Side-chain swaps in an antibody Fv against KhpA

The target is the RNA-binding protein KhpA from the Terrabacteria group, possibly a single domain of it.

Target sequence: MEITEFATYLIQNIVKNPDLVRVRSFSGDEDATVLEILVSNDDMGAVIGKGGKNAKALRTIILAYAYVNQIKNVKINIDSF

Starting Fv, with the heavy chain (HC) and light chain (LC) each numbered sequentially: VH: EVKLLESGPGLVAPSESLSITCTISGFSLIFSSISWIRQPPGKGLEWLGVINPFGRTNFNSLFKSRLSITRDNSKSQVFLEMDSLQTDDTAMYYCAKKGGAVPFKYWGQGTSVTVSS VL: EIVMTQSPKFMSTSIGDRVNITCKATQNVSILLTWYQQKPGQSPQALIFLIKYRATGVPARFTGSGSGTDFTLTINNVKSEDLADYFCLQDLSKPKTFGSGTKLEIK

Co-folded model of the target and the binder:
């Protein structure tokens, strides 16, 4: 399963608007793989969580998935639209 | 390689029901949302509805009373049922899958349905 | 429902020309705007997503622009293989709605 599909599925489980989750990947500086995660503005609170703890957990899980699939140097950006 | 293939009856009599199967390969259906989209001859595309990985459905309100979408993950299949067909339901019927940030990235080849007496 | 109106409905053009196809939404669709190409006898294929990003394998001569309610697909240096129908899609609000379509013909 592609990392963008994995991240999409993961975030869809915690948001109110799963159909509005968008994840794209692109090459960043220094051969980084950048994952841009976009959610509805109404869902930013759920994705970030109190004190940022949900965002931290999401990043940890996605980075673990990247490690297992040998995708190195992953950066994760979470934004709304 | 992600592939979707629609299989349907071809010809349906008015007032009868339509049943179309979307067979999926090259990805896990368990984690996927599958949409149904149709295209009447010479016309634009109409979104019919979606089934998400959790089995929840959303339908276009214009068709909601006549539609059912179900999935069988073990067979890698998604099913469209439509009741009470009329001649203006004649169309090419597609299943489609989201990919990354593209809402309908992968499309089947479509199956033609003609509603005629 | 959000209605997506495309213009022109039909366009006849020459190889090498620059073509603009517009899509106007009755309500703001944010960035959730996708362009599709449908060649004769084929299924639709994604060209541009999130207003401006090219799908994999799409030539750089296809570009997307706009915001909110007004969007443009531009085809630079039109080629014979660009003969197709073109559709925009909004997927912010249900029902997801496609544009009325633009048929591009090559002289």
């Amino acid at each position: 399963m592609e990392i963008t599909e994995f991240a999409t599925y993961l975030i869809q489980n915690i948001v109110k608007n799963p159909d509005l989750v968008r994840v794209r990947s692109f090459s960043g500086d220094e051969d980084a793989t950048v994952l841009e995660i976009l959610v509805s503005n109404d869902d930013m609170g759920a994705v970030i969580g109190k004190g940022g703890k949900n965002a931290k957990a999401l990043r940890t899980i996605i980075l673990a998935y990247a490690y297992v699939n040998q995708i190195k140097n992953v950066k994760i950006n979470i934004d709304s639209f | 390689e992600v592939k979707l293939l629609e299989s349907g009856p071809g010809l349906v009599a008015p007032s009868e029901s339509l049943s179309i199967t979307c067979t999926i390969s090259g990805f896990s259906l368990i984690f996927s949302s599958i949409s149904w989209i149709r295209q009447p001859p010479g016309k634009g595309l109409e979104w019919l509805g979606v089934i998400n990985p959790f089995g929840r459905t959303n339908f276009n309100s214009l068709f909601k009373s006549r539609l059912s979408i179900t999935r069988d993950n073990s067979k890698s299949q998604v099913f469209l049922e439509m009741d009470s067909l009329q001649t203006d339901d004649t169309a090419m019927y597609y299943c489609a899958k989201k990919g990354g940030a593209v809402p309908f990235k992968y499309w089947g080849q479509g199956t033609s349905v003609t509603v005629s007496s | 429902e959000i209605v997506m109106t495309q213009s022109p409905k039909f366009m006849s053009t020459s190889i090498g020309d620059r073509v603009n196809i517009t899509c106007k939404a009755t309500q703001n669709v944010s960035i959730l705007l996708t362009w599709y190409q449908q060649k004769p006898g084929q299924s639709p294929q994604a060209l541009i997503f999130l207003i401006k990003y090219r799908a994999t394998g799409v030539p750089a001569r296809f570009t997307g622009s706009g915001s909110g309610t007004d969007f443009t697909l531009t085809i630079n240096n039109v080629k014979s293989e660009d003969l197709a129908d073109y559709f925009c899609l909004q997927d912010l609000s249900k029902p997801k709605t496609f544009g009325s379509g633009t048929k591009l013909e090559i002289k």

All structures here are models, and every effect on binding is a computed estimate that no experiment has checked.

Trial 1 is HC Pro53Thr, in CDR-H2, where the proline rests against Tyr9 on a target helix. The modelled interface improves, and the variant becomes the running best. Threonine keeps the Tyr9 contact, while neighboring HC Phe54 loses its own contact with that ring. Removing proline's constraint may let the loop settle differently, though the contacts alone do not explain the gain.

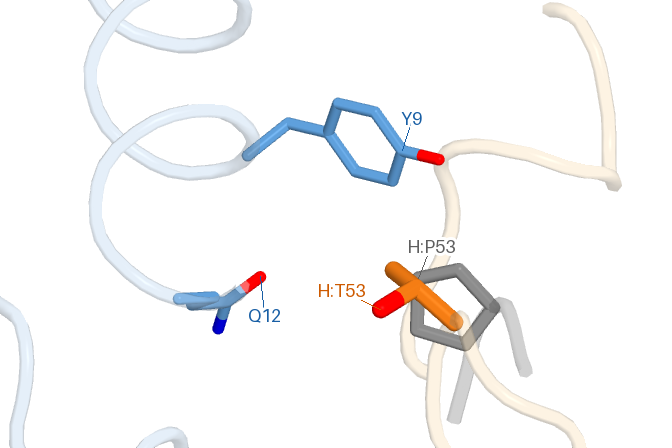
HC Pro53Thr beside target Tyr9 and Gln12, with the old side chain in gray, the new one in orange and target residues in blue. These views use one predicted model apiece and draw its polar contacts as dashes; some don't hold up in repeat predictions, and the text doesn't count them.

Trial 2 makes the swap HC Phe31Tyr in CDR-H1. The phenylalanine lies against target Met1 and Tyr9. Predicted binding is essentially unchanged, so the running best keeps phenylalanine. Tyrosine touches the same residues, which suggests that the ring does the work and the added hydroxyl contributes little.

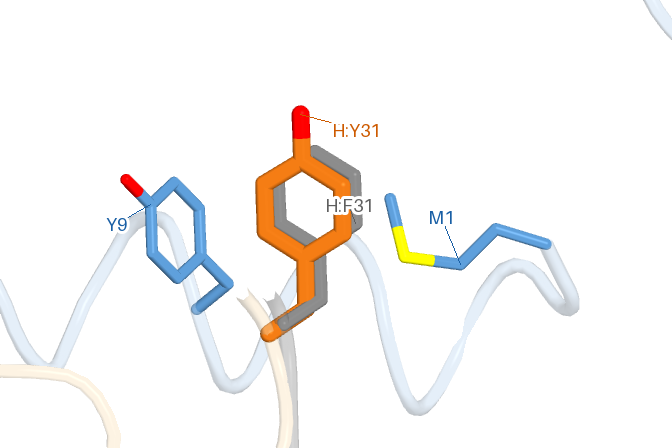
HC Phe31Tyr with target Met1 and Tyr9.

Trial 3 is HC Ala101Ile, in CDR-H3. The alanine touches target Arg22 and forms a backbone-to-backbone hydrogen bond with Val23, both on a strand. The variant is a much poorer predicted binder and is dropped. It cannot be placed reliably on the target, so its contacts are unknown. Backbone pairing brings the chains close together, and a bulky, branched side chain probably does not fit there.

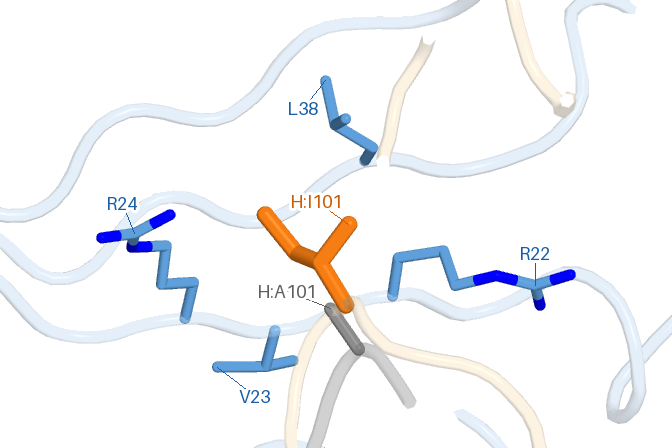
HC Ala101Ile with target Arg22, Val23, Arg24 and Leu38.

Trial 4 combines HC Lys98Arg/Ala101Ser in CDR-H3. The lysine donates a hydrogen bond to the backbone of target Val21 and sits near the like charge of Arg22, while the alanine meets Arg22 and Val23 as before. The modelled interface deteriorates sharply, and neither swap is kept.

HC Arg98 reaches the backbones of target Asp19 and Val21, and HC Ser101 retains alanine's contacts while adding a hydrogen bond to the Val23 backbone. Elsewhere, HC Gly100 loses its backbone hydrogen bond to target Glu5, and the salt bridge to Asp19 passes from LC Lys94 to LC Lys96. The new bonds may come at the price of a shifted loop, but this trial cannot apportion the loss between the swaps.

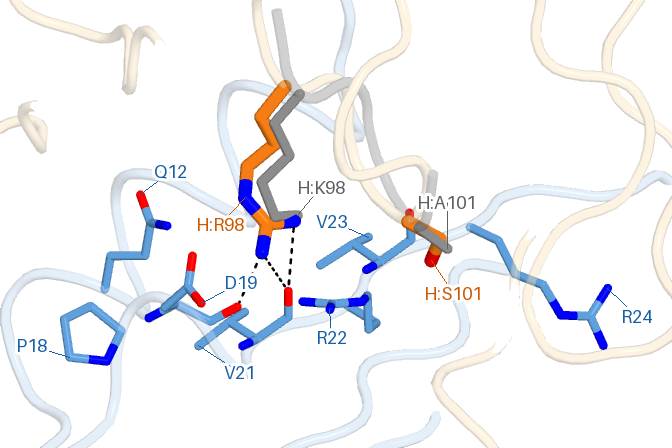
HC Lys98Arg/Ala101Ser with target Gln12, Pro18, Asp19 and Val21 through Arg24.

Trial 5 pairs HC Phe54Asn with LC Leu32Gln. In the running best, the CDR-H2 phenylalanine covers target Gln12, Asn13 and Pro18, and the CDR-L1 leucine sits against Arg22 and Phe81. This variant is predicted to bind far worse and is set aside. No dependable arrangement of the complex emerges. Both swaps replace a hydrophobic surface with a polar amide, so lost packing is a plausible cause, at either site or both.

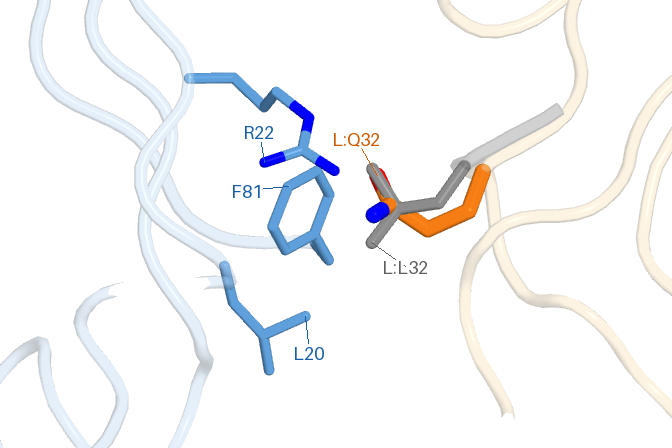
LC Leu32Gln with target Leu20, Arg22 and Phe81.

Trial 6 is LC Leu92Phe, in CDR-L3, where the leucine touches target Leu20. The result is a poorer predicted binder, and leucine stays. The phenylalanine contacts target Phe81 instead of Leu20. The larger, flat ring seems unable to take leucine's place, and its new aromatic partner apparently does not compensate.

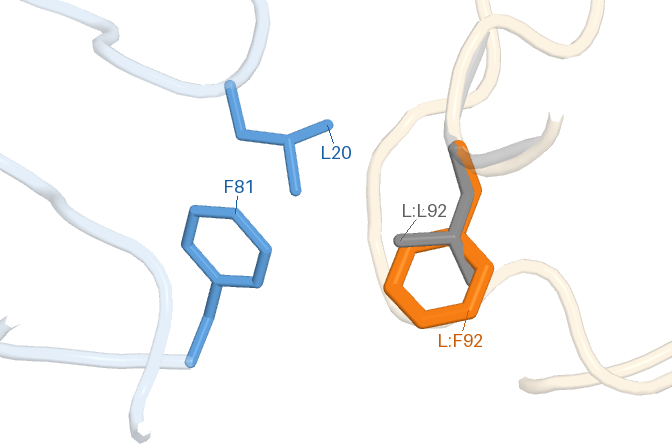
LC Leu92Phe with target Leu20 and Phe81.

Trial 7 joins HC Thr53Leu with LC Phe49Tyr. The threonine touches target Tyr9, and the phenylalanine, a framework residue, lies against Arg24. The pair is predicted to bind better, and both swaps enter the running best. HC Leu53 now spans Tyr9 and Gln12, while LC Tyr49 keeps the Arg24 contact. A longer hydrophobic side chain may cover the helix more fully, but neither swap is tested alone, so the credit belongs to the pair.

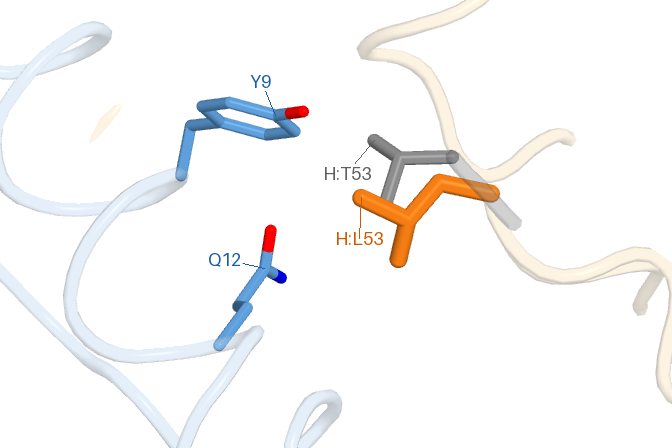
HC Thr53Leu with target Tyr9 and Gln12.

Trial 8 is HC Leu53Pro/Lys98Arg. The leucine contacts target Tyr9 and Gln12, and the lysine bonds to the Val21 backbone near Arg22. Predicted binding is much worse, and the running best stands. The model finds no trustworthy placement for the variant. Restoring proline probably gives up some helix packing, but the starting design forms an interface with that proline, which casts suspicion on the arginine.

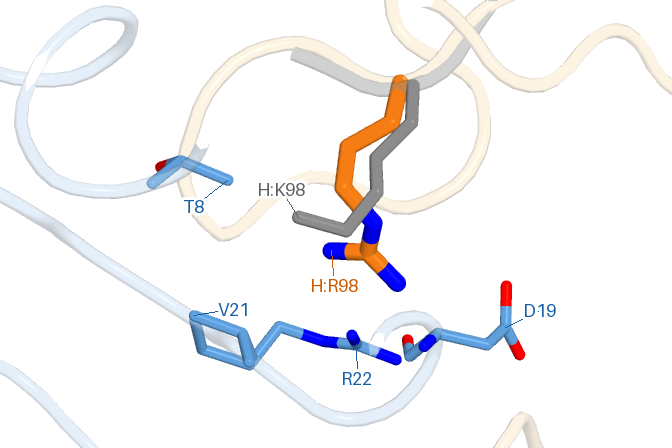
HC Lys98Arg, overlaid on the earlier design's pose, with target Thr8, Asp19, Val21 and Arg22.

Trial 9 reverses a charge in CDR-H3 with HC Lys105Glu. The lysine has no persistent contact with the target. The modelled interface is about as good as before, and the swap is not adopted. Glutamate makes no lasting contact either, although HC Ala101 stops touching target Arg22. Position 105 is probably too far from the target for its charge to matter much.

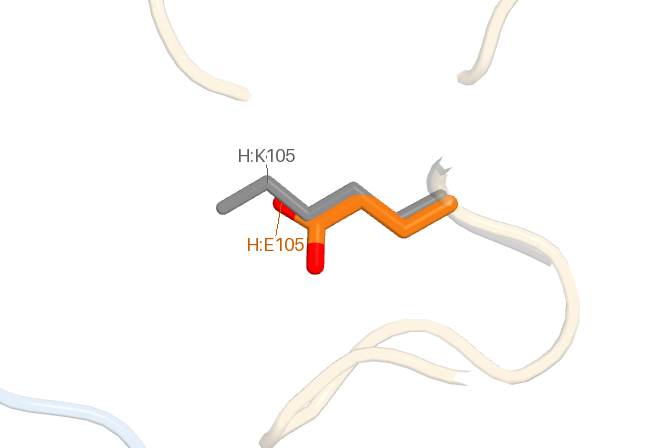
HC Lys105Glu, with no target residue near enough to be drawn.

Trial 10 is HC Lys98Arg alone, replacing the lysine that bonds to the target's Val21 backbone beside Arg22. The variant is a far poorer predicted binder and is discarded. Its position on the target is uncertain. This swap is therefore sufficient for a large predicted loss, even though it preserves the charge. Arginine's broad guanidinium group may fit poorly where lysine's compact amino group sits, especially next to another arginine.

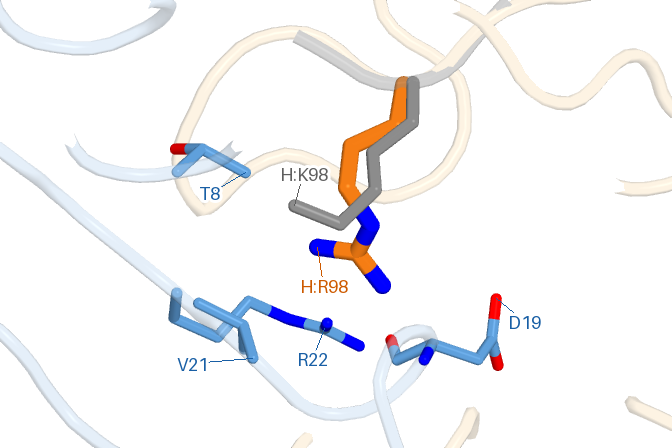
HC Lys98Arg, superimposed on the earlier design's pose, with target Thr8, Asp19, Val21 and Arg22.

Trial 11 is HC Ala101Asp, at the alanine that touches target Arg22 and pairs with the Val23 backbone. The modelled interface deteriorates greatly, so alanine remains. Aspartate loses both interactions and merely brushes Arg24, forming no salt bridge despite the nearby arginines. As with isoleucine, a side chain larger than alanine's probably disturbs the close approach to the strand.

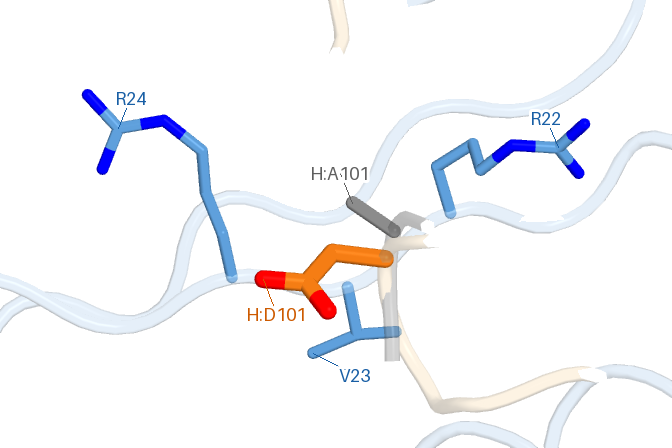
HC Ala101Asp with target Arg22, Val23 and Arg24.

Trial 12 makes the swap HC Gly100Pro in CDR-H3. The glycine's backbone forms a hydrogen bond to target Glu5. This variant is a better predicted binder and becomes the running best.

Proline has no backbone NH to donate, and the Glu5 bond disappears, but its ring nestles against target Thr4, Glu5 and Val23. It also takes over the backbone pairing with Val23 from HC Ala101, which loses its Arg22 contact as well. HC Lys98 gains a contact with target Asp19. The ring likely fills space between helix and strand that glycine leaves empty, and it may stiffen the loop in a suitable shape.

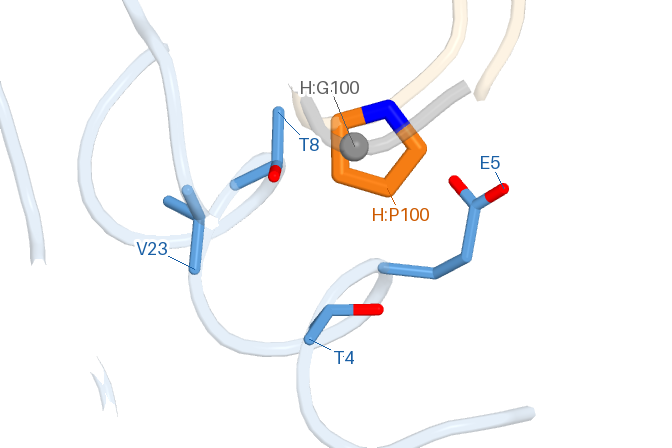
HC Gly100Pro with target Thr4, Glu5, Thr8 and Val23.

Trial 13 is HC Phe31Tyr/Lys98Arg. The phenylalanine rests on target Met1 and Tyr9, and the lysine now touches Asp19 while still bonding to the Val21 backbone near Arg22. The combination is predicted to bind much worse and is not carried forward. It yields no reliable model of the complex. Tyrosine alone made little difference in trial 2, so arginine is the likelier cause.

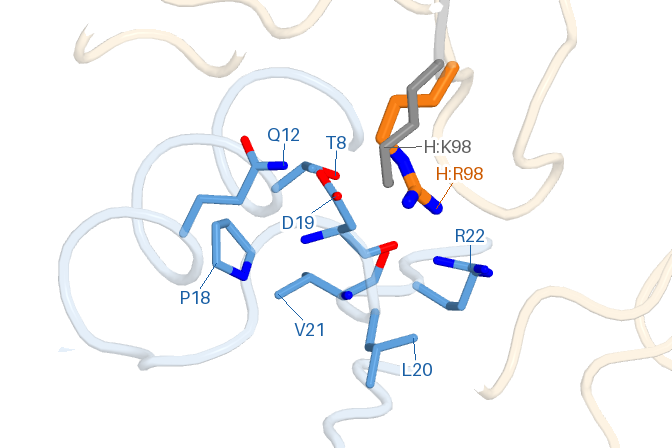
HC Lys98Arg, laid over the earlier design's pose, with target Thr8, Gln12 and Pro18 through Arg22.

Trial 14 combines HC Ile30Lys/Lys98Arg. The isoleucine, in CDR-H1, has no consistent target contact, and the lysine meets target Asp19 and Val21 beside Arg22. A far poorer predicted binder results, leaving the running best unchanged. The binding orientation is unresolved. The arginine could account for the loss, so little can be concluded about lysine at position 30.

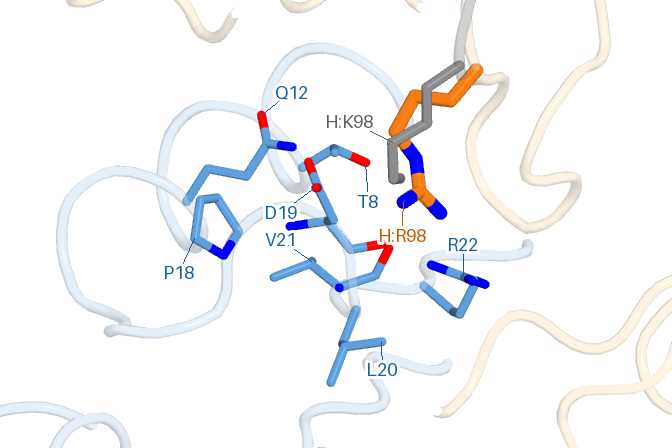
HC Lys98Arg, placed on the earlier design's pose, with target Thr8, Gln12 and Pro18 through Arg22.

Trial 15 tests HC Lys98Arg by itself with HC Pro100 in place, the lysine again contacting target Asp19 and the Val21 backbone. The modelled interface deteriorates severely, and lysine is retained. Here too the variant has no credible placement. Arginine fares badly with either glycine or proline at position 100, which suggests that the site depends on lysine's shape and hydrogen-bonding geometry.

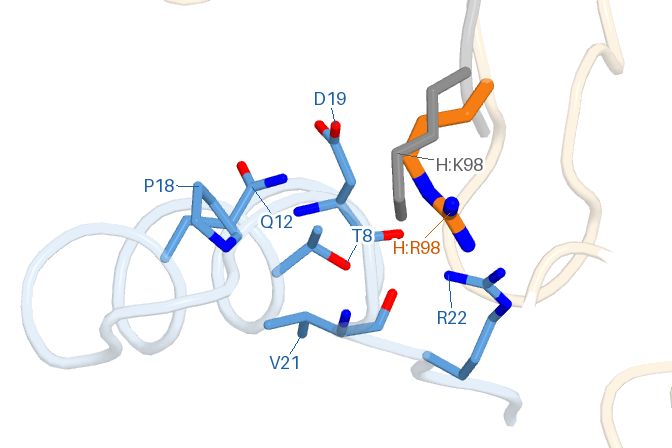
HC Lys98Arg, set onto the earlier design's pose, with target Thr8, Gln12, Pro18, Asp19, Val21 and Arg22.

The best design overall is that of trial 12, which differs from the start by HC Pro53Leu/Gly100Pro and LC Phe49Tyr. It is predicted to bind far better than the starting Fv, and its interface is modelled with confidence.

Final sequence: VH: EVKLLESGPGLVAPSESLSITCTISGFSLIFSSISWIRQPPGKGLEWLGVINLFGRTNFNSLFKSRLSITRDNSKSQVFLEMDSLQTDDTAMYYCAKKGPAVPFKYWGQGTSVTVSS VL: EIVMTQSPKFMSTSIGDRVNITCKATQNVSILLTWYQQKPGQSPQALIYLIKYRATGVPARFTGSGSGTDFTLTINNVKSEDLADYFCLQDLSKPKTFGSGTKLEIK

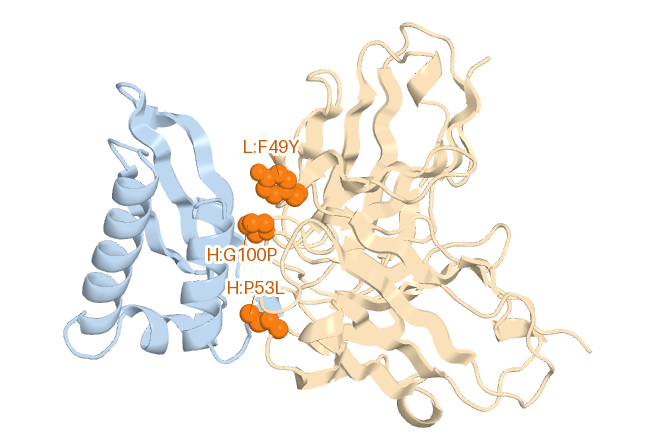
The whole final complex, with the target in pale blue, the binder in pale orange and side chains that differ from the start as orange spheres.

Against KhpA, the predictions favor a closely fitted CDR-H3 flanked by hydrophobic and aromatic side chains. In that loop, HC Pro100 sits among target Thr4, Glu5 and Val23 and pairs with the strand backbone, HC Lys98 bonds to the Val21 backbone, and HC Lys97 forms a salt bridge with Glu5. On the helical side, HC Phe27 meets Glu5, an aromatic ring at HC 31 covers Met1 and Tyr9, and HC Leu53 and Phe54 together cover Tyr9, Gln12, Asn13 and Pro18.

The light chain supplies aliphatic packing from Ile31 and Leu32 around target Phe81, and a salt bridge from Asp91 to target Arg22. LC Tyr49 and Tyr53 lie against target Arg24, with Tyr53 also hydrogen bonding to it. Several of these residues were never varied, so their roles rest on modelled contacts alone.

The predictions argue most consistently against arginine at HC 98. They also disfavor isoleucine or aspartate in place of the small HC Ala101 (both tested with glycine at 100), phenylalanine in place of LC Leu92, and polar amides introduced together at HC 54 and LC 32.